# Nanobody edits against a DUF2511 domain-containing protein from Pseudomonadota

Target sequence: MSTKRFCISFLVCLLSACGAAGTEVSSDQFGKRWPFTVQKGIVDCKPPQSAIFITNGKSYQLNGSAMSAGYPPIDPIWRDNPEIPGTKISLGEMIRLAREHCRK

Starting nanobody, numbered sequentially along the chain: QVQLVETGGGLVQPGGSLRLSCTASGFTGDFNQMTWYRQAPGKQRELVAVILFSSGSTNYTDSVRGRFTISRDNTKNMVYLQMNSLKPEDTAVYYCNVNNEKSWGQGTQVTVSS

Modelled complex:
């Protein structure tokens, strides 16, 4: 078996790519608007409307639907707002990006 | 197009209580935090209280801790500020805010005077 079929390798790569749902997000992309204490992760939606943030093997709630579905709260990795001490950076942009995946 | 309406202000004697309400109309329901701010005459708007919707966790500026309680109604788009043991220095216009957005309501006047 000295010859590798291009179709088999291509299909494996396609299946791996198709298994990666959601949008990759990182602190470098969002700068001051980045709301998490970790540097990167994936925002995604679990049916019907659960917005989640996936990082380091854990999925955190972003919205009320995800909370009702039993996802853990985002609080431990939710970044403080340095411009308004005592508040958190808004999750709004991340929720909006995650919800794009509810329709697909 | 979120519209914020603050109600419940008024004139009260020192030691009295008031309950402020914040209604967010036109909002589609993905709150992540709500805050109360206040602005006294000649001063900058300052944070009073915050509630995180993910956990229900609350925080307060030191001058109101133990006297004020922020809360929410899980079945409505409403947030409250219970203000007990009011002092003259609590006199201000009180504003609520959703998700730290730049949209503000008209506020509600609280006056604590004998």
């Amino acid at each position: 078996m000295s010859t590798k079929r291009f179709c088999i390798s291509f299909l494996v790569c396609l299946l791996s790519a198709c298994g990666a749902a959601g949008t990759e997000v990182s602190s470098d992309q969002f700068g001051k608007r980045w709301p998490f204490t970790v540097q990167k992760g994936i925002v995604d939606c679990k049916p019907p409307q659960s917005a989640i943030f996936i990082t380091n093997g854990k999925s955190y709630q972003l919205n009320g639907s995800a909370m009702s579905a039993g996802y853990p709260p985002i609080d431990p990795i939710w970044r403080d707002n340095p411009e308004i001490p005592g508040t958190k950076i808004s999750l709004g942009e991340m929720i909006r990006l995650a919800r794009e995946h509810c329709r697909k | 197009q979120v519209q914020l309406v603050e109600t419940g202000g008024g004139l009260v004697q020192p030691g009295g209580s008031l309950r402020l309400s914040c209604t967010a109309s036109g909002f589609t329901g993905d709150f992540n935090q709500m805050t109360w701010y206040r602005q006294a005459p000649g001063k900058q708007r300052e944070l009073v209280a915050v509630i995180l919707f993910s956990s229900g966790s609350t925080n307060y500026t030191d001058s109101v801790r133990g006297r004020f309680t922020i809360s929410r109604d899980n079945t409505k788009n409403m947030v409250y500020l219970q203000m007990n043991s009011l002092k003259p220095e609590d006199t201000a216009v009180y504003y609520c805010n959703v998700n730290n957005e730049k949209s503000w309501g008209q506020g509600t006047q609280v006056t604590v005077s004998s």

Every structure and outcome here is a computed prediction, with no binding measured.

## Asp30→Tyr + Ser54→Met + Asn100→Trp

The nanobody's Asp30, in CDR1, forms a salt bridge with the target's Arg99 and touches Ile95. Ser54, in CDR2, hydrogen-bonds to the target's Gln61 and Asp75, and Asn100, in CDR3, to Thr87 and the Lys88 backbone. Against the baseline, for now the starting design, this mutant is expected to hurt badly. It cannot be placed reliably, possibly because bulky side chains displace polar contacts in all three loops.

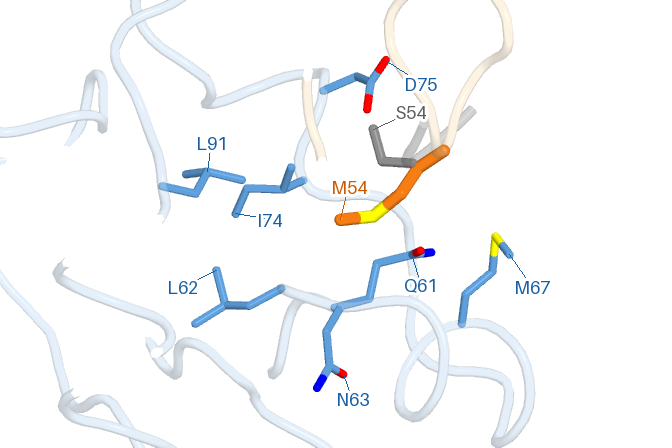
Ser54→Met near the target's Gln61 and Asp75, with the old side chain gray, the new one orange and target residues blue. The close-ups each come from a single predicted structure, whose polar contacts are dashed; only those that persist from model to model count as bonds in the text.

## Asp30→Gln

This edit changes only the residue facing the target's helical Ile95 and Arg99. The modelled interface deteriorates. Gln30 touches the target's Asn63 instead, and a neutral amide cannot form the salt bridge, which suggests that the charge matters.

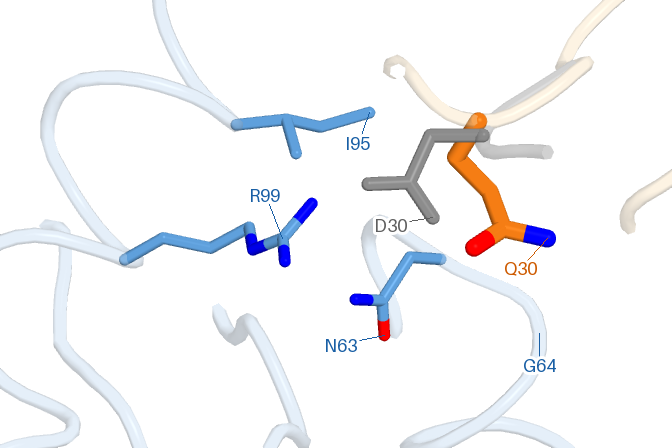
Asp30→Gln with the target's Asn63, Ile95 and Arg99.

## Gln33→Arg + Ser54→Asp

Gln33, in CDR1, lies against the target's Trp78 and Lys88 and hydrogen-bonds to the Lys88 backbone, while Ser54 bonds to Gln61 and Asp75. The pair is expected to hurt. The nanobody docks differently, with Arg33 making no lasting contact and Asp54 bonding backbone to backbone with the target's Leu91. In the original pose, each new residue would probably face a like charge.

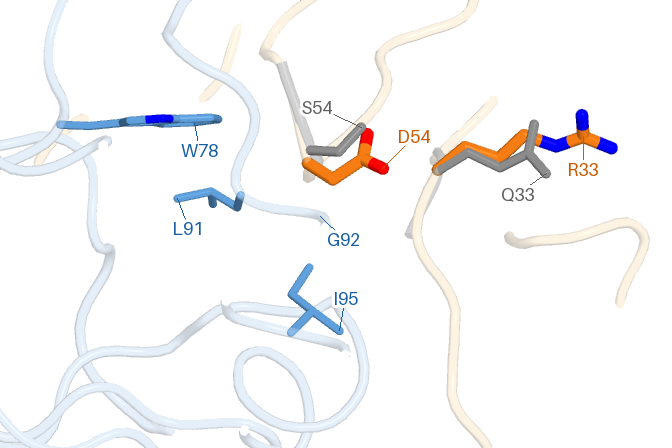
Ser54→Asp and Gln33→Arg near the target's Trp78 and Leu91, with the old binder superposed on the new pose.

## Asp30→Asn + Ser54→Lys

Asp30 supplies the salt bridge to the target's Arg99, and Ser54 a hydrogen bond to Asp75. The modelled interface deteriorates sharply, and no dependable pose emerges. Lysine could in principle pair with Asp75, but its length or the lost charge at position 30 may outweigh that.

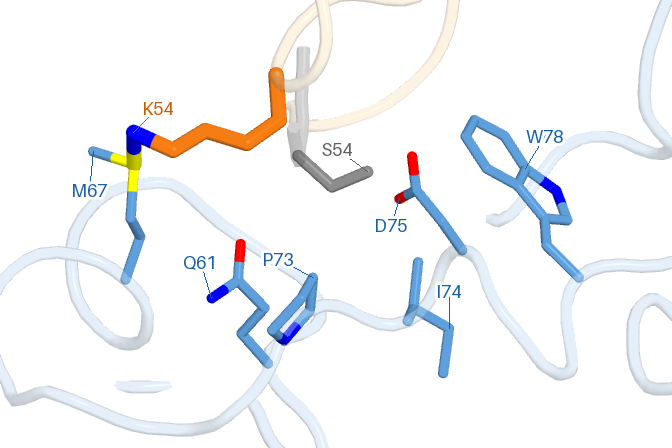
Ser54→Lys with the target's Gln61, Pro73 and Asp75.

## Asp30→Trp + Asn32→Trp + Gln33→Phe

In CDR1, Asp30 meets the target's Ile95 and Arg99, Asn32 rests on Trp78 and Leu91, and Gln33 on Trp78 and Lys88. These edits are expected to hurt.

The rings find plenty to touch on the target: Trp30 reaches Met67, Trp32 spreads from Trp78 to Ile95, and Phe33 adds Thr87. However, the salt bridge goes, as do the hydrogen bonds to Gln61 and the Lys88 backbone. Extra packing apparently does not repay those losses.

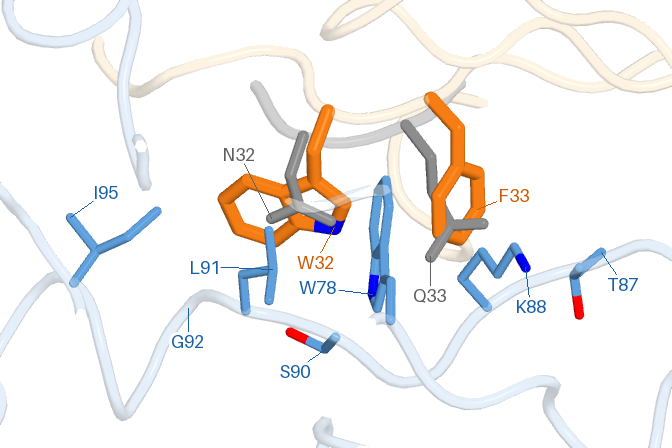
Asn32→Trp and Gln33→Phe with the target's Trp78, Lys88 and Leu91.

## Asn32→Thr + Val50→Pro + Ser57→Ala

Asn32 contacts the target's Trp78 and Leu91, while CDR2's Val50 and Ser57 only graze Gly86 and Asp75, respectively. The modelled interface deteriorates. Thr32 keeps both partners, Pro50 remains marginal and Ala57 sits clear, while Asp30 trades the target's Ile95 for Asn63. The contacts reveal no clear cause, though proline may strain the backbone.

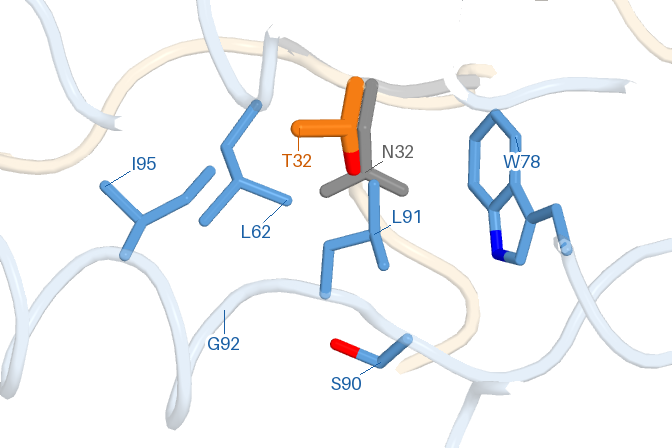
Asn32→Thr with the target's Trp78 and Leu91.

## Asp30→Tyr + Ser54→Ala + Asn100→Phe

The outgoing residues make polar contacts with the target: Asp30 with Arg99, Ser54 with Gln61 and Asp75, and Asn100 with Thr87 and Lys88. A large deterioration follows in the modelled interface.

Tyr30 moves to the target's Gly64 and Met67, Ala54 only brushes its surroundings, and Phe100 lies against Thr87 and Ser90. The nanobody's Asn32 gains a bond to the target's Leu62 backbone, but that seems too little to replace the lost polar contacts.

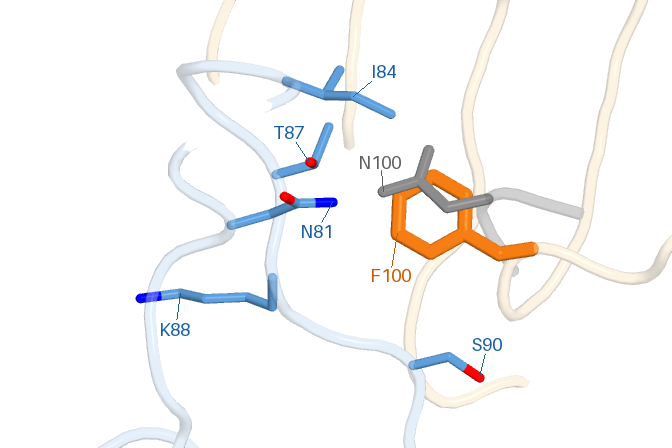
Asn100→Phe with the target's Thr87, Lys88 and Ser90.

## Gly29→Asp + Ser57→Ala

Gly29, in CDR1, has no lasting contact, and Ser57 skims the target's Asp75. This mutant is expected to help and becomes the baseline.

Asp29 hydrogen-bonds to the target's Asn63 and Ser65 and to the backbones of Gly64 and Ser65. A carboxylate suits the start of a helix, where backbone NH groups lack partners. Ala57 touches nothing, and framework Tyr37 leaves the target's Ile84. Asp29 is thus the likelier contributor, although it is not tested alone.

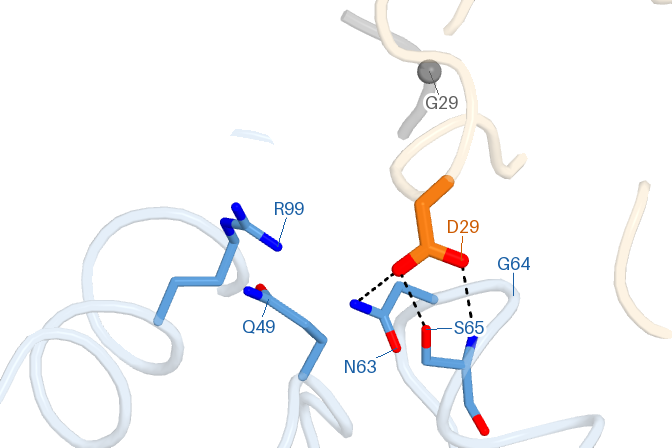
Gly29→Asp with the target's Asn63, Gly64 and Ser65.

## Asp29→Asn + Ser54→Arg

Asp29 holds the target's Asn63–Ser65 segment, and Ser54 now touches Pro73 and bonds to Asp75. The edits are expected to hurt severely. Asn29 keeps bonds to the target's Gly64 and Ser65 but loses Asn63, and Arg54 turns toward Asn63, Gly64 and Met67. Losing the Asp75 bond, the negative charge at position 29, or both may be responsible.

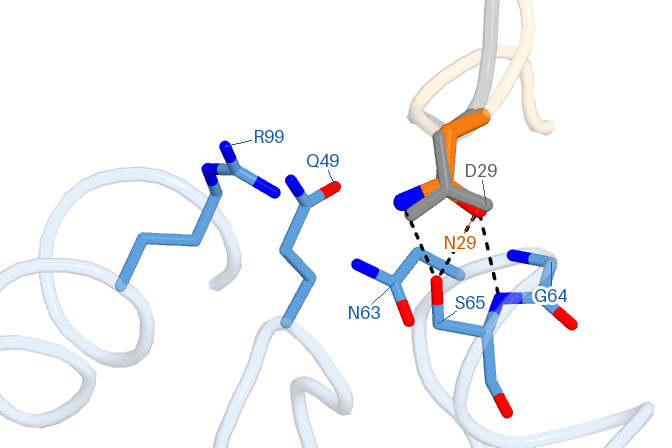
Asp29→Asn with the target's Asn63, Gly64 and Ser65.

## Leu52→Tyr

Leu52, in CDR2, nestles against the target's Trp78 and Lys88. With tyrosine, the modelled interface deteriorates. Tyr52 retains both partners and adds a hydrogen bond to the target's Gly86 backbone, and Tyr37 regains Ile84. These contacts do not explain the result; the ring may simply fit less well.

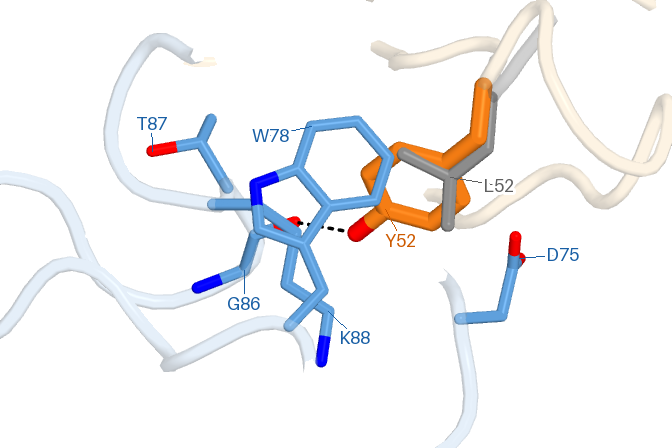
Leu52→Tyr with the target's Trp78, Gly86 and Lys88.

## Asp29→Gln + Asn59→Lys + Glu101→Arg

Asp29 bonds to the target's Asn63–Ser65, Asn59 in CDR2 grazes Gly86, and Glu101 in CDR3 has no regular partner. The modelled interface is essentially unchanged in quality, so the baseline stays. Gln29 keeps only the backbone bond to the target's Gly64, Lys59 settles against Gly86, and Arg101 stays free. Either the other edits compensate, or Asp29's side-chain bonds matter less than they appear to.

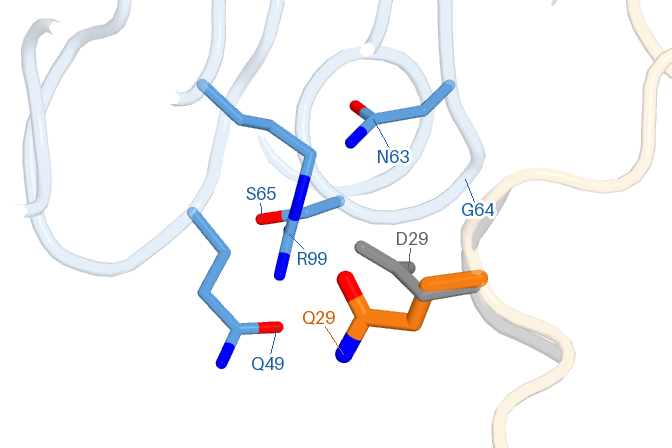
Asp29→Gln with the target's Asn63, Gly64 and Ser65.

## Asn32→Thr

Asn32 sits against the target's nonpolar Trp78 and Leu91. The modelled interface improves, and Thr32 joins the baseline. It keeps both contacts, and Asp30 now also lies against the target's Arg99. Threonine's methyl group plausibly suits this patch better than an amide does. With Thr32 and Ala57 both accepted, Val50→Pro becomes the main suspect in the earlier triple mutant, though that baseline differed.

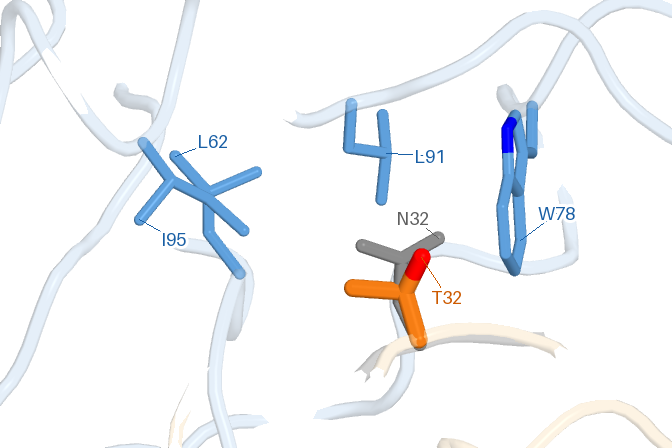
Asn32→Thr with the target's Leu62, Trp78, Leu91 and Ile95.

## Asp30→Val + Asn100→Met

Asp30 now bonds to the target's Asn63 as well as meeting Ile95 and Arg99, and Asn100 touches and bonds to Thr87. This combination is expected to hurt. Val30 retains only Ile95, Met100 touches Thr87 without the bond, and neighboring Asp29 loses part of its hold on Gly64 and Ser65. The result fits the other losses of Asp30, although Met100 may contribute.

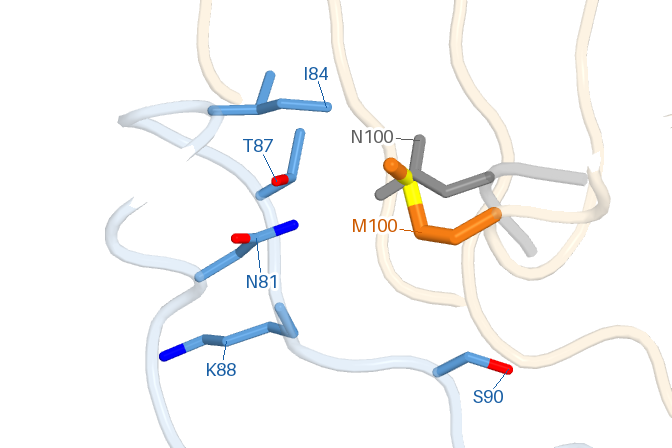
Asp30→Val's companion edit, Asn100→Met, with the target's Ile84, Thr87 and Lys88.

## Ser55→Thr + Gly56→Asn

In CDR2, Ser55 hydrogen-bonds to the target's Asp75, while Gly56 makes no persistent contact. The pair is expected neither to help nor to hurt, and is not kept. Thr55 preserves the bond and adds contact with the target's Pro73, while Asn56 stays clear. Ser54 loses its backbone bond to the target's Gln61, perhaps offsetting the gain.

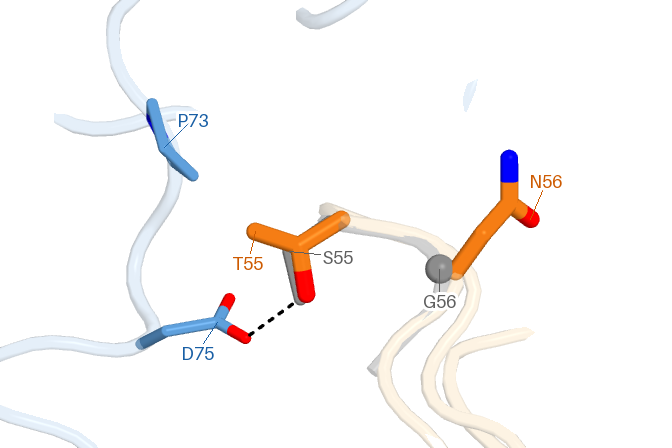
Ser55→Thr and Gly56→Asn with the target's Pro73 and Asp75.

## Phe27→Thr + Asp29→Ser + Thr35→Ala

In CDR1, Phe27 leans on the target's Arg99, Asp29 now forms a salt bridge with it besides binding Asn63–Ser65, and Thr35 brushes Thr87. The modelled interface deteriorates. Thr27 and Ala35 lose touch, and Ser29 keeps only the backbone bond to the target's Gly64. Removing two partners of Arg99 together may be the cost.

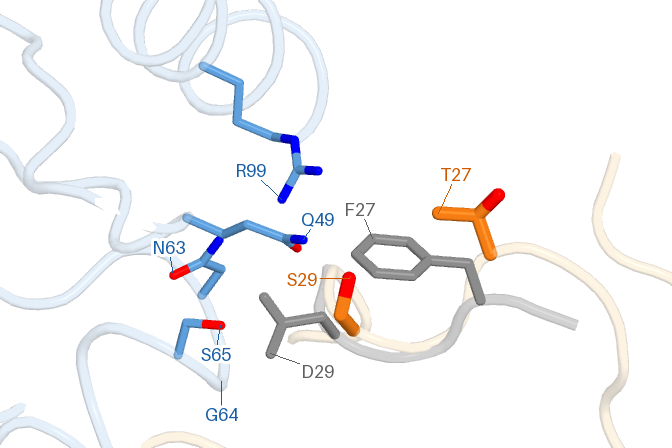
Asp29→Ser and Phe27→Thr with the target's Gly64, Ser65 and Arg99.

## Phe27→His

Here only the ring beside the target's Arg99 changes. The modelled interface holds level, and the baseline keeps Phe27. His27 makes no lasting contact, while framework Leu47 picks up the target's Gly86. Phe27's contact therefore looks dispensable on its own.

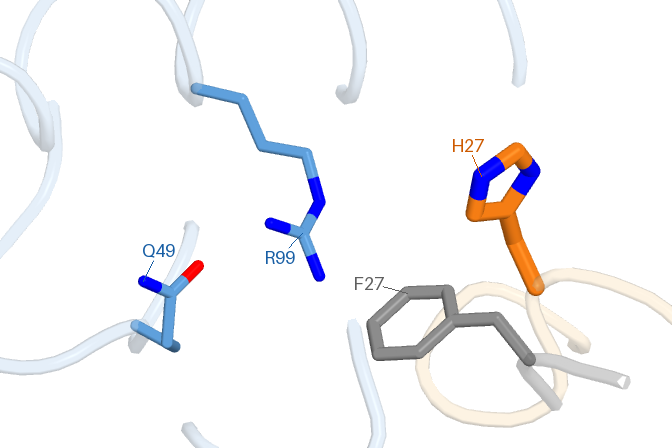
Phe27→His with the target's Gln49 and Arg99.

## Gln33→Ser + Leu52→Lys + Ser54→Tyr

Gln33 and Leu52 share the target's Trp78 and Lys88, and Ser54 contacts Gln61, Pro73 and Asp75. The mutant is expected to hurt greatly. No trustworthy placement is found, so the cause is uncertain. The edits shorten one central side chain, put a positive charge near the target's Lys88 and may crowd the Asp75 site.

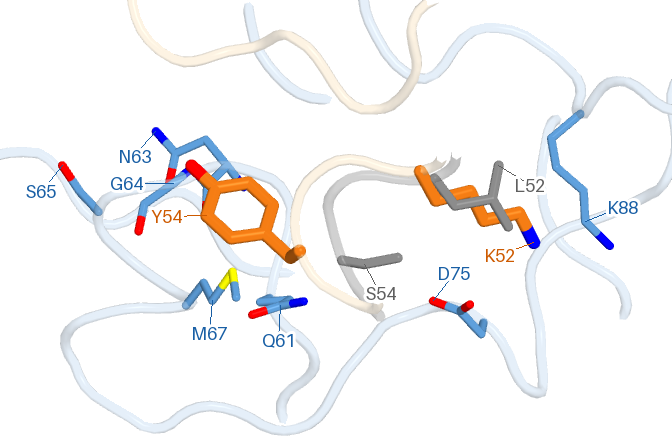
Ser54→Tyr and Leu52→Lys near the target's Asp75 and Lys88, with the mutant superposed on the earlier design's pose.

## Thr28→Ile + Phe31→Ile + Asn100→Leu

CDR1's Thr28 and Phe31 have no stable target contacts, and Asn100 touches and hydrogen-bonds to the target's Thr87. The modelled interface improves, making this the baseline. Leu100 rests on Thr87 without the bond, and neither isoleucine engages the target. Leucine may suit threonine's methyl group, or the isoleucines may shape CDR1; the contacts cannot separate these possibilities.

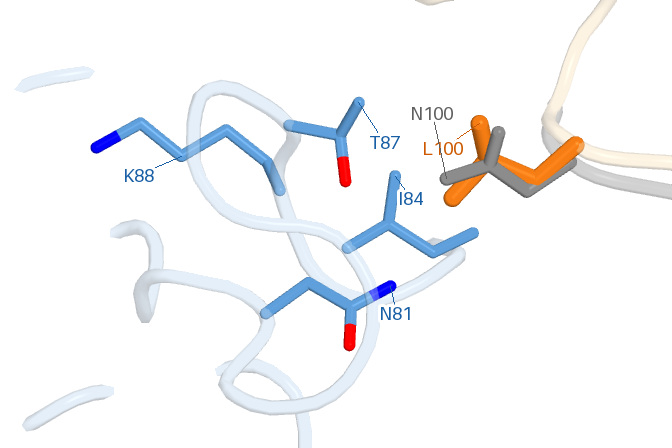
Asn100→Leu with the target's Ile84, Thr87 and Lys88.

## The resulting design

The best design carries Thr28→Ile + Gly29→Asp + Phe31→Ile + Asn32→Thr + Ser57→Ala + Asn100→Leu. Its interface is confidently modelled and greatly improved over the start.

Final sequence: QVQLVETGGGLVQPGGSLRLSCTASGFIDDITQMTWYRQAPGKQRELVAVILFSSGATNYTDSVRGRFTISRDNTKNMVYLQMNSLKPEDTAVYYCNVNLEKSWGQGTQVTVSS

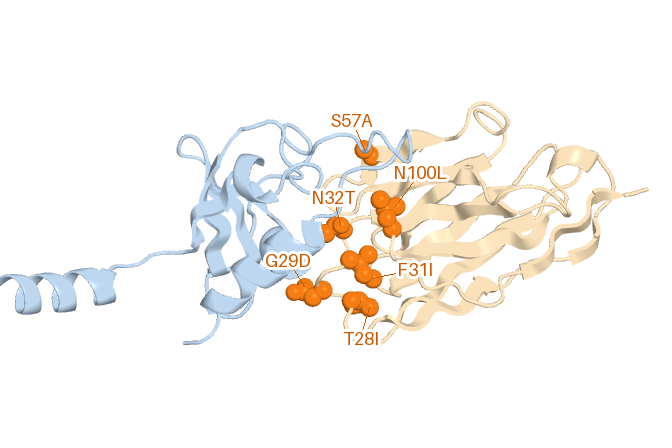
The final complex, with the target pale blue, the nanobody pale orange and side chains that differ from the start as orange spheres.

## What the target wants from a binder

The predictions favor short acidic residues in CDR1, facing the target's Arg99 and Asn63–Ser65. Every mutant that replaces Asp30 fares worse, including a single edit. Asp29 also appears useful, though one mutant does without it at no net cost.

Around the target's Trp78, Lys88 and Leu91, the models prefer modestly sized side chains: Thr32 and Leu52 for packing, and Gln33 for its bond to the Lys88 backbone. The target's Asp75 is best served by small hydroxyl residues, with serine at 54 and serine or threonine at 55. Every replacement of Ser54 fares worse, although always alongside other edits. The target's Thr87 accommodates the nanobody's aliphatic Leu47, Val50 and Leu100.

The predictions argue against trading these polar anchors for aromatic bulk, placing like charges beside the target's Lys88 or Asp75, and probably proline at position 50. Additional contacts alone do not reliably improve the modelled interface.